# Mutating a minibinder against GSK3B-interacting protein

The target was GSK3B-interacting protein from Cecidomyiini.

Target sequence: MSAIQNPNNGCDAINWPDEANAVINDIKSHVRQLFISTILPPTDLDIYLNCETLESKKCTIRLSNDGFQIVSNSFDKIEDLNGYPYETPYALLNELSPAYINSFGNELTNALFNLQRNEE

Starting minibinder sequence: SHSPEAQAEIEKIMLEVLALVKEERYDEAIELMAYIVEEFYGMSPRHGEINARVTVKNIAAVVEAERAAQ

A model of the two together, with the target as the first chain:
């Protein structure tokens, strides 16, 4: 048996907590709270995040290979909402949080003018 | 978070958006900004348009404020 090809080392070990923490680090400044649920345990297939938007709107988000799906309008709960998964956390927040749209736009604007000053 | 290569591409295109805004070519700036958020942030065309209009409006306000201060 050839062990020469080892392409799957690490691929079978999707670490959903690590994926969730990367998402949190990317967008936590644009929400009031975003953290891994301690009530809804992760599995090999998914992990749950609790999100409170800048508008104080709460939800539980399922993160999986299907993307980001709102599963309830409160923390730490799964309800039958029939929501379609979003491909990215940005897409999800754009639908839920008008204040996120302004916060994201401000971040891009500030980054642009910081970049311009460094290039001038 | 983006790879260094993707981040460099975003920054290059953002500078092009700024140039268009300074030339008051707002529709072109919005189209290019929508491309950024759709391509690199996975936004739908609808959300991309909304975000692009907000961001270009903010950029234009800074450009105008800087011109008024000179």
């Amino acid at each position: 048996m050839s062990a020469i090809q080892n392409p799957n080392n690490g691929c079978d070990a999707i670490n959903w907590p690590d994926e969730a923490n990367a998402v949190i680090n990317d967008i936590k400044s644009h929400v009031r709270q975003l953290f891994i649920s301690t009530i809804l345990p992760p599995t090999d297939l998914d992990i749950y995040l609790n999100c409170e938007t800048l508008e104080s709107k709460k939800c539980t988000i399922r993160l999986s290979n299907d993307g980001f799906q709102i599963v309830s309008n409160s923390f730490d709960k799964i309800e039958d909402l029939n929501g379609y998964p979003y491909e990215t956390p940005y897409a999800l927040l754009n639908e839920l949080s008008p204040a996120y749209i302004n916060s994201f736009g401000n971040e891009l604007t500030n980054a642009l003018f910081n970049l311009q000053r460094n290039e001038e | 978070s983006h790879s260094p290569e993707a981040q460099a591409e975003i920054e290059k295109i953002m500078l092009e958006v700024l140039a268009l805004v300074k030339e008051e070519r707002y529709d072109e700036a919005i189209e290019l900004m929508a491309y950024i958020v759709e391509e690199f942030y996975g936004m739908s065309p609808r959300h991309g348009e909304i975000n692009a209009r907000v961001t270009v409006k903010n950029i234009a306000a800074v450009v105008e404020a800087e011109r008024a201060a000179q």

Every structure and outcome described here was computed, and no binding was measured in the laboratory.

## The hydrophobic face around target Leu112 and Phe113

The first candidate, I59W, was predicted to destabilize the complex severely relative to the starting design. Ile59, on binder helix 3, had rested against the target's Thr109, Leu112 and Phe113. With tryptophan there, no reliable binding arrangement emerged, which suggests that the large, rigid ring could not fit among them. The starting design remained the incumbent, the best design so far and the basis for the next candidate.

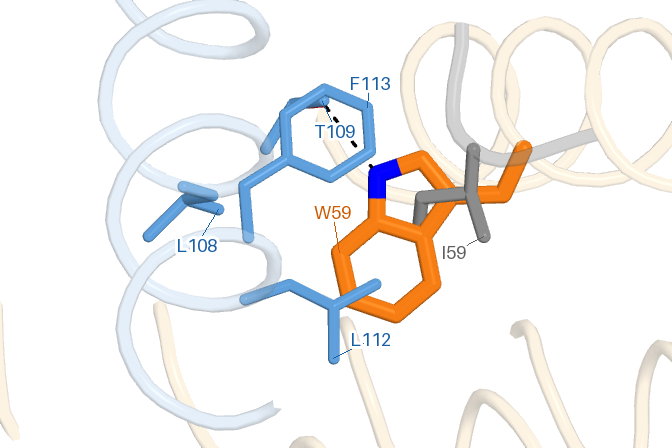
I59W is shown beside target Leu108, Thr109, Leu112 and Phe113, with the old side chain in gray, the new one in orange and the target's residues in blue. In every panel, a dashed line is a polar contact in that particular model; the text goes by what most predictions agree on, which may be fewer bonds.

Combining E11M, K22F and E66K gave a poorer predicted binder. On binder helix 1, Met11 kept the contact with target Leu115 and added Ala111, but Phe22 found no steady partner where lysine had grazed target Gln116. On helix 3, Lys66 lay against target Phe113, giving up the salt bridge from Glu66 to target Arg117. That charge reversal may have outweighed the added packing, although the mutations were not separated.

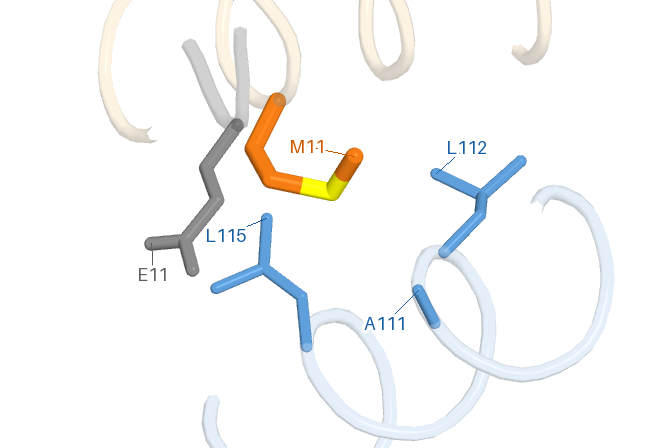
E11M is shown with target Ala111, Leu112 and Leu115.

With L18K, Y41E and I59F together, the modelled interface deteriorated sharply, and the binder could not be placed with confidence. Binder Leu18 had touched target Leu112, Phe113 and Gln116. Tyr41, on helix 2, had leaned on target Tyr90 and Phe104 while making a backbone hydrogen bond to Thr88. Putting charges at these largely nonpolar sites and enlarging residue 59 were all plausible causes.

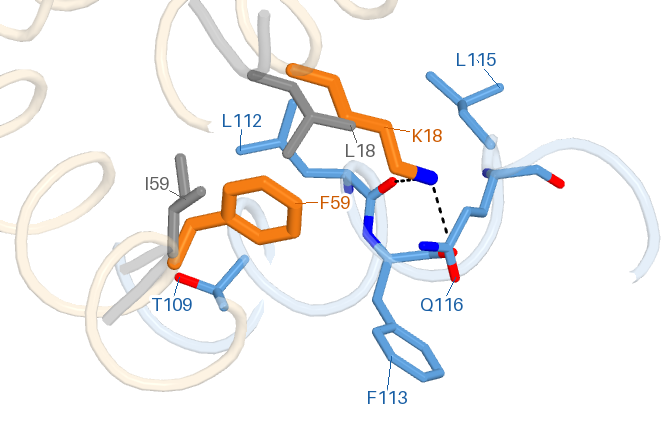
L18K and I59F are shown with target Thr109, Leu112, Phe113, Leu115 and Gln116.

## The polar patch at target Asn94 and Glu95, and the packing beyond it

H47N left predicted binding about the same. His47, on binder helix 3, had touched target Asn94 and Glu95 and hydrogen-bonded to the latter. Asparagine preserved that bond and the Asn94 contact, so a small amide seemed able to stand in for the ring. With no gain, the mutation was not kept.

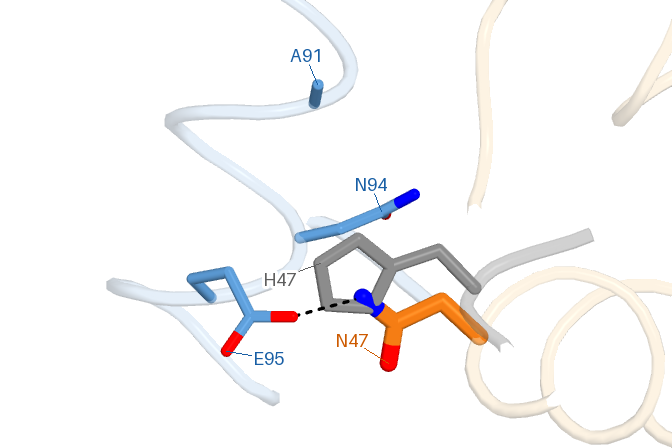
H47N is shown with target Ala91, Asn94 and Glu95.

The candidate carrying M33F, R46F and I59L was disfavored by the calculation. Phe33, on binder helix 2, settled against target Leu108, which methionine had only brushed. However, Phe46 lost the arginine's salt bridge to target Glu95, and Leu59 no longer reached target Leu112. Other contacts shifted too, including loss of binder Tyr41's backbone hydrogen bond, so no single mutation could be blamed.

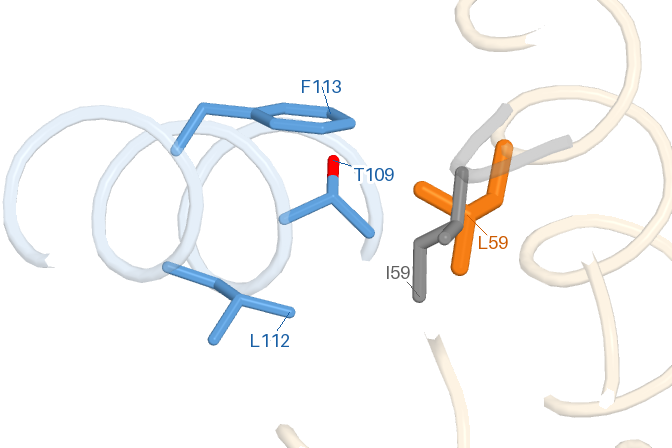
I59L is shown with target Thr109, Leu112 and Phe113.

M14V, L15W and T55N together were predicted to diminish binding greatly. In the incumbent, Met14 had covered target Leu108 and Leu112, Leu15 had met Leu115, and Thr55 had touched Leu108. The candidate yielded no dependable model of the complex. A shorter side chain, a much bulkier one and a more polar one may each have disturbed the fit against these leucines.

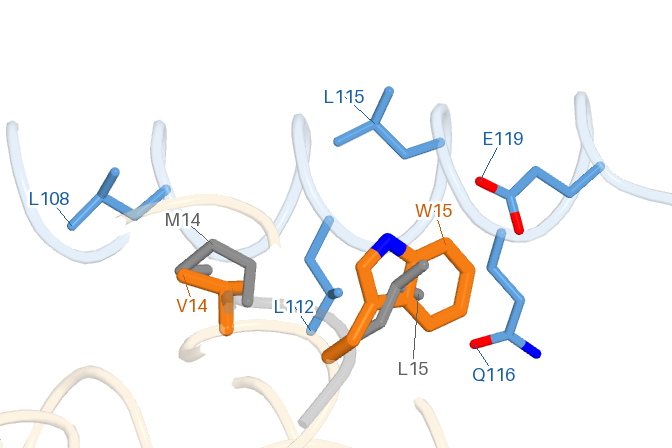
L15W and M14V are shown with target Leu108, Leu112, Leu115, Gln116 and Glu119.

The combination of K22R, V37I and H47S was predicted to stabilize the complex greatly, and it became the incumbent. Binder Arg22 hydrogen-bonded to target Gln116, which lysine had hardly reached. Ile37, on helix 2, kept valine's contact with target Phe104 while offering more hydrophobic surface. Ser47 hydrogen-bonded to target Asn94 as well as Glu95.

Elsewhere, binder Met43 gained contact with target Tyr90, and binder Asn51 with Phe104, while the Arg46 salt bridge and binder Ile50's contact with target Ile101 disappeared. The new hydrogen bonds and fuller packing plausibly outweighed those losses, but the credit belonged to the three mutations as a set.

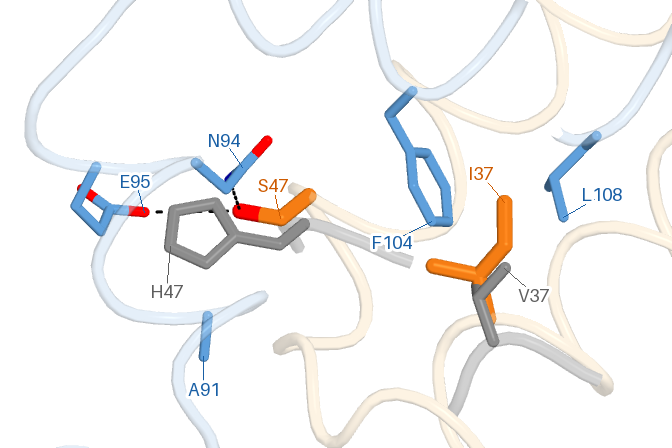
H47S and V37I are shown with target Ala91, Asn94, Glu95, Phe104 and Leu108.

## Binder helices 1 and 3 along the target's Ile101 to Gln116 stretch

M14F made a far poorer predicted binder than this incumbent. Methionine had spanned target Leu108 and Leu112, whereas phenylalanine touched only Leu112, and binder Ile37 picked up Leu108. So small a change in contacts hardly explained the penalty. The rigid ring may have been too bulky for a space that suited an aliphatic chain.

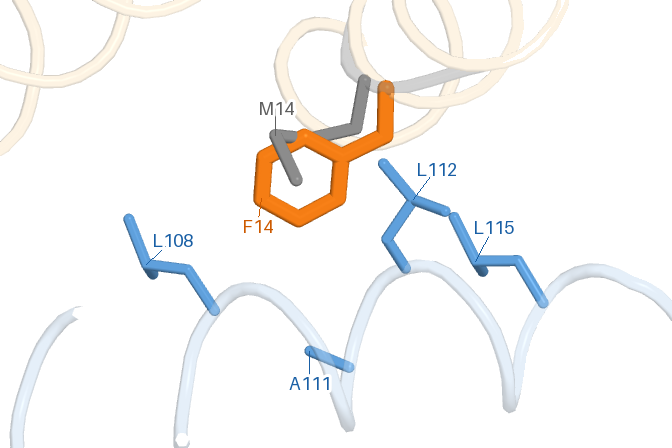
M14F is shown with target Leu108, Ala111, Leu112 and Leu115.

E66Q was predicted to diminish binding. In this incumbent, binder Glu66 no longer formed its original salt bridge and only skimmed target Phe113 and Gln116; glutamine skimmed Phe113 alone. These faint contacts explained little. A longer-range attraction to target Arg117 may have been lost, which would also fit the earlier candidate containing E66K.

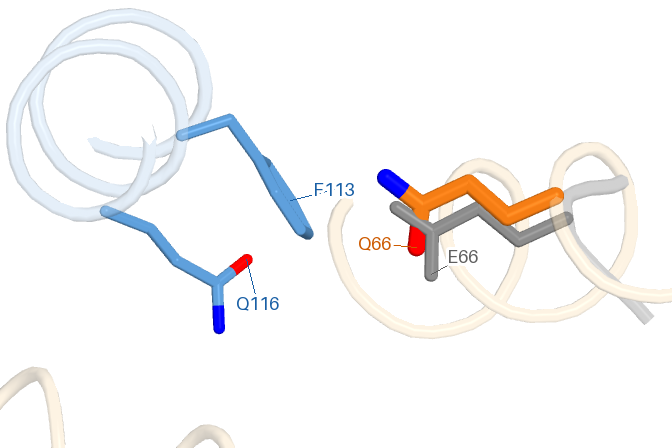
E66Q is shown with target Phe113 and Gln116.

When E11D, L15M and I59M were combined, the modelled interface deteriorated markedly. Binder Asp11 and Met15 both still touched target Leu115, though Met15 lost a contact that leucine had by then made with Glu119. Met59 kept all of isoleucine's partners, and binder Val63 gained target Phe113. The contacts did not account for the size of the drop, a reminder that touching the same residues need not mean fitting them equally well.

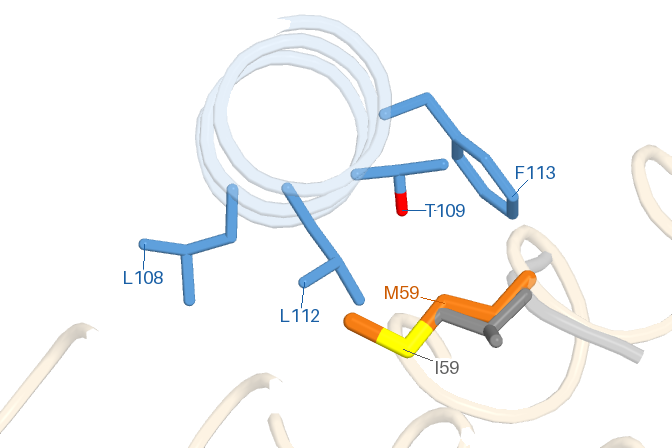
I59M is shown with target Leu108, Thr109, Leu112 and Phe113.

V54T was strongly disfavored by the calculation. Both side chains, on binder helix 3, lay against target Ile101. Threonine has nearly the shape of valine but replaces a methyl group with a hydroxyl. The likely cost was pressing that polar group against a hydrocarbon surface that offered no hydrogen bond in return.

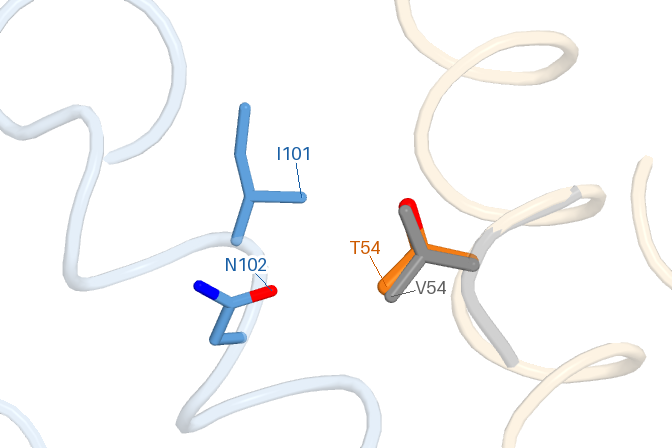
V54T is shown with target Ile101 and Asn102.

## Polar contacts and the binder loop near target Ala91

S47Q was predicted to boost binding, and it was carried forward into a new incumbent. Serine had hydrogen-bonded to target Asn94 and Glu95. The longer glutamine kept the Glu95 bond, lay against Ala91 and Asn94, and hydrogen-bonded to the Ala91 backbone. Binder Arg46 regained its salt bridge and Ile50 its contact with target Ile101, although Asn51 drew away from target Phe104. Since the shorter asparagine had earlier brought no gain over histidine, reach probably mattered as well as polarity.

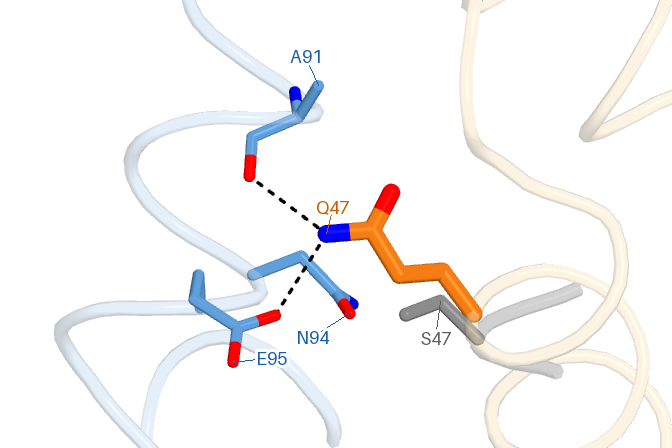
S47Q is shown with target Ala91, Asn94 and Glu95.

L15K made little difference to predicted binding and was not retained. Leucine, on binder helix 1, had touched target Leu115 and Glu119. Lysine still met Leu115 and formed a salt bridge with Glu119. Water competes for such charged pairs, so the bridge may only have offset the loss of leucine's hydrophobic bulk.

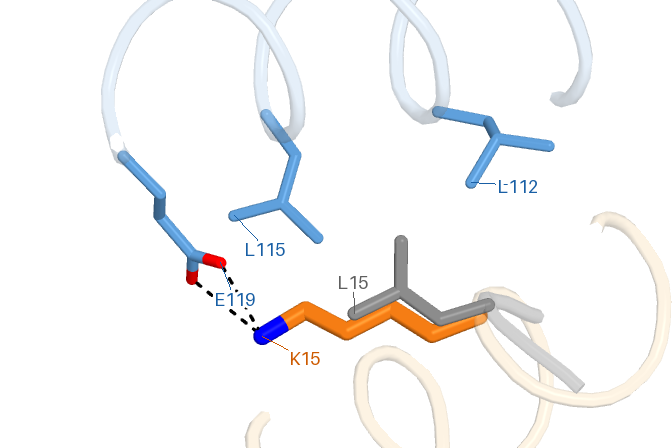
L15K is shown with target Leu112, Leu115 and Glu119.

S1N, E11D and M43A together were predicted to destabilize the complex substantially. At the binder's N-terminus, Ser1 had made backbone hydrogen bonds to target Asp26 and Tyr90, residues that asparagine only brushed. Binder Asp11 still touched target Leu115. Met43, in the loop between helices 2 and 3, had nestled among target Tyr90, Ala91, Asn94 and Phe104, whereas alanine scarcely reached Asn94. The Arg46 salt bridge also vanished. Emptying the methionine's site was a likely contributor, though it was not tested alone.

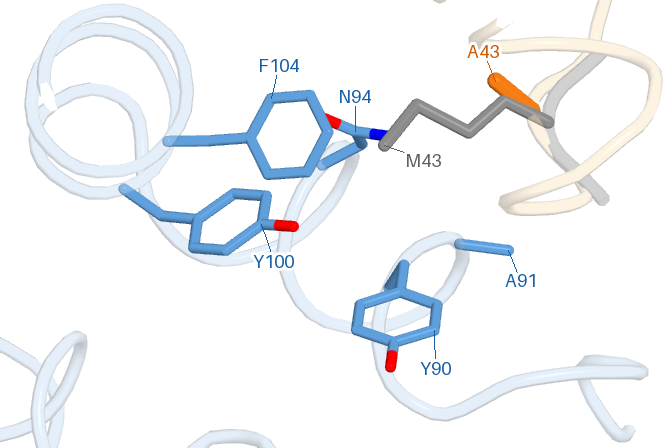
M43A is shown with target Tyr90, Ala91, Asn94, Tyr100 and Phe104.

The candidate with R22M, I50V and N51A was a much poorer predicted binder. Binder Met22 lost arginine's hydrogen bond to target Gln116 and made no lasting contact. On helix 3, Val50 still touched target Ile101 with a smaller side chain, while Ala51 exchanged asparagine's hydrogen bond to target Asn94 for contact with Phe104. The polar partnerships probably mattered, but their share could not be separated from the trimming at position 50.

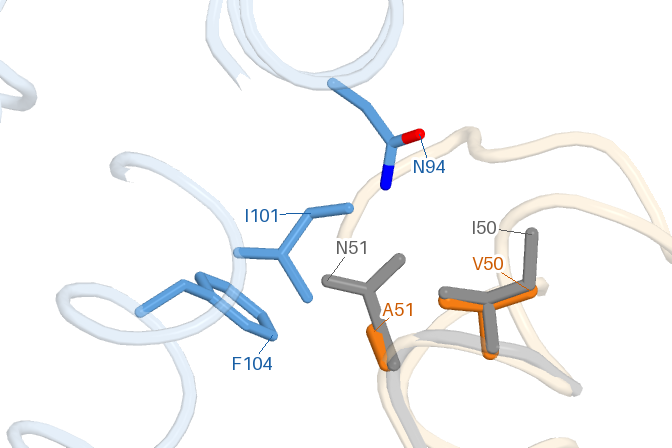
N51A and I50V are shown with target Asn94, Ile101 and Phe104.

## The target's aromatic and leucine side chains

M14D, Y41H and I59F in combination were heavily disfavored by the calculation, which found no trustworthy placement for the binder. Aspartate put a charge where binder Met14 had covered target Leu108 and Leu112. Histidine offered a smaller, more polar ring than Tyr41 to target Tyr90 and Phe104. Phenylalanine again added aromatic bulk at binder position 59. Any of these could have disrupted the packing.

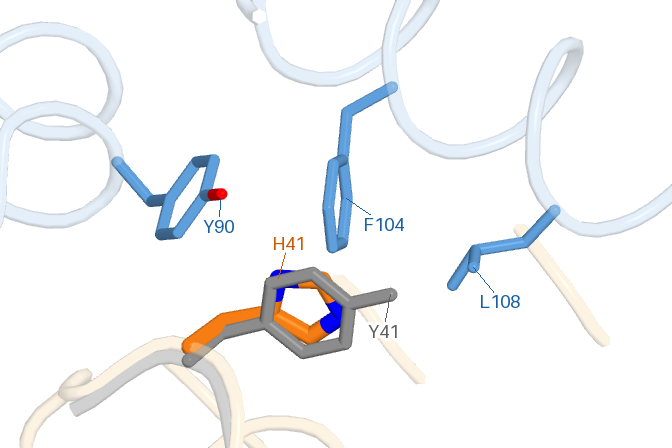
Y41H is shown with target Tyr90, Phe104 and Leu108, with the variant laid onto the earlier design's pose.

L18I left the modelled interface about as good as before, and the incumbent stayed. Like leucine, isoleucine on binder helix 1 contacted target Leu112, Phe113 and Gln116. This site appeared to accept different branching when size and hydrophobicity were preserved.

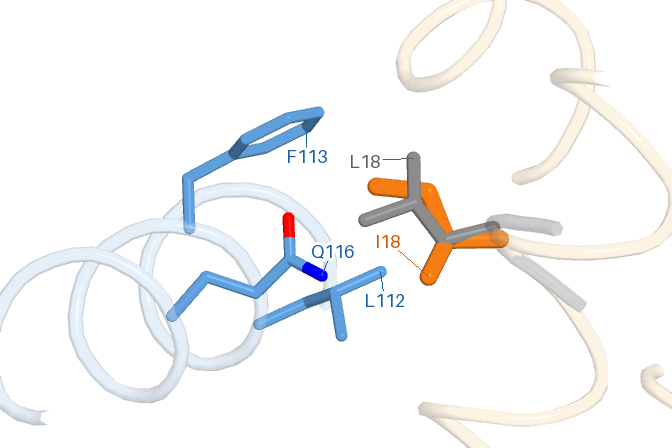
L18I is shown with target Leu112, Phe113 and Gln116.

M14I was roughly neutral for predicted binding and was not adopted. Isoleucine kept methionine's contact with target Leu112 but lost Leu108. Phenylalanine had lost the same contact with a far larger penalty, so its bulk or shape, rather than the missing Leu108 contact, was the likelier problem at this binder position.

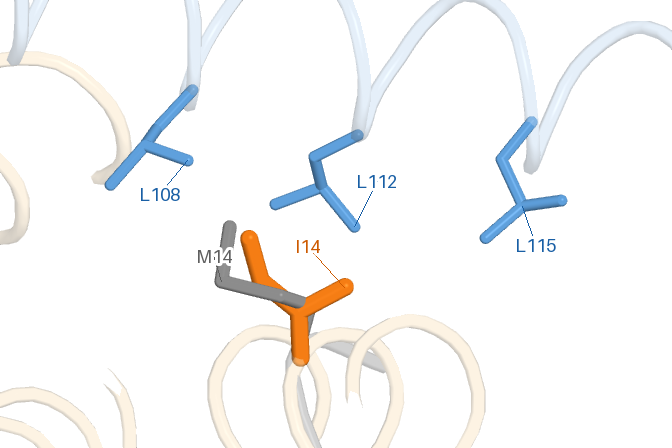
M14I is shown with target Leu108, Leu112 and Leu115.

## What the target asked of a binder

The best design carried K22R, V37I and H47Q. It was a far better predicted binder than the starting design, and its interface was modelled with confidence.

Final minibinder sequence: SHSPEAQAEIEKIMLEVLALVREERYDEAIELMAYIIEEFYGMSPRQGEINARVTVKNIAAVVEAERAAQ

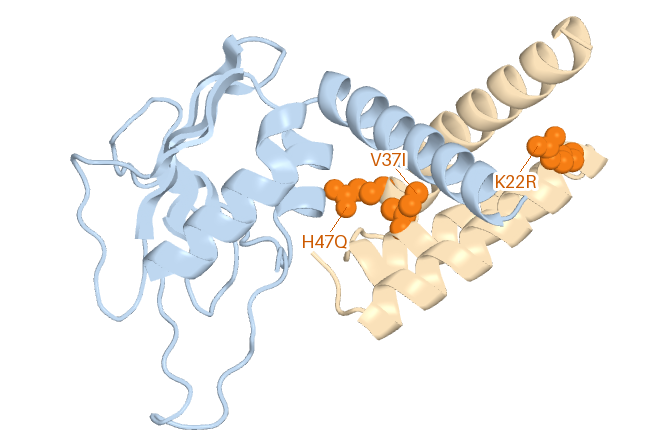
The whole final complex is shown with the target in pale blue, the binder in pale orange and the side chains that differ from the start as orange spheres.

The predictions favored medium-sized aliphatic side chains against the target's Leu108, Leu112 and Phe113: methionine or isoleucine at binder position 14, leucine or isoleucine at 18, and isoleucine at 59. Every candidate that replaced Ile59 fared worse, although only tryptophan was tested alone. Target Ile101 was best served by nonpolar Val54, with Ile50 alongside. Binder Ile37, Tyr41 and Met43 covered the region around target Phe104 and Tyr90, though their individual contributions were not isolated.

Around this packing, the calculation favored polar side chains able to reach their partners. The clearest case was binder Gln47, linking the target's Ala91 backbone and Glu95. The best design also paired binder Arg22 with target Gln116, Arg46 with Glu95, Asn51 with Asn94, and the untested Asn58 with Asn106. Glutamate was preferred to glutamine at binder position 66, while position 15 accepted leucine or lysine.

The predictions argued most directly against aromatic bulk at binder positions 14 and 59 and a hydroxyl at 54. Combined mutations also cautioned against charges at 14, 18 or 41, shrinking Met43, and giving up hydrogen bonds or salt bridges for nonpolar side chains.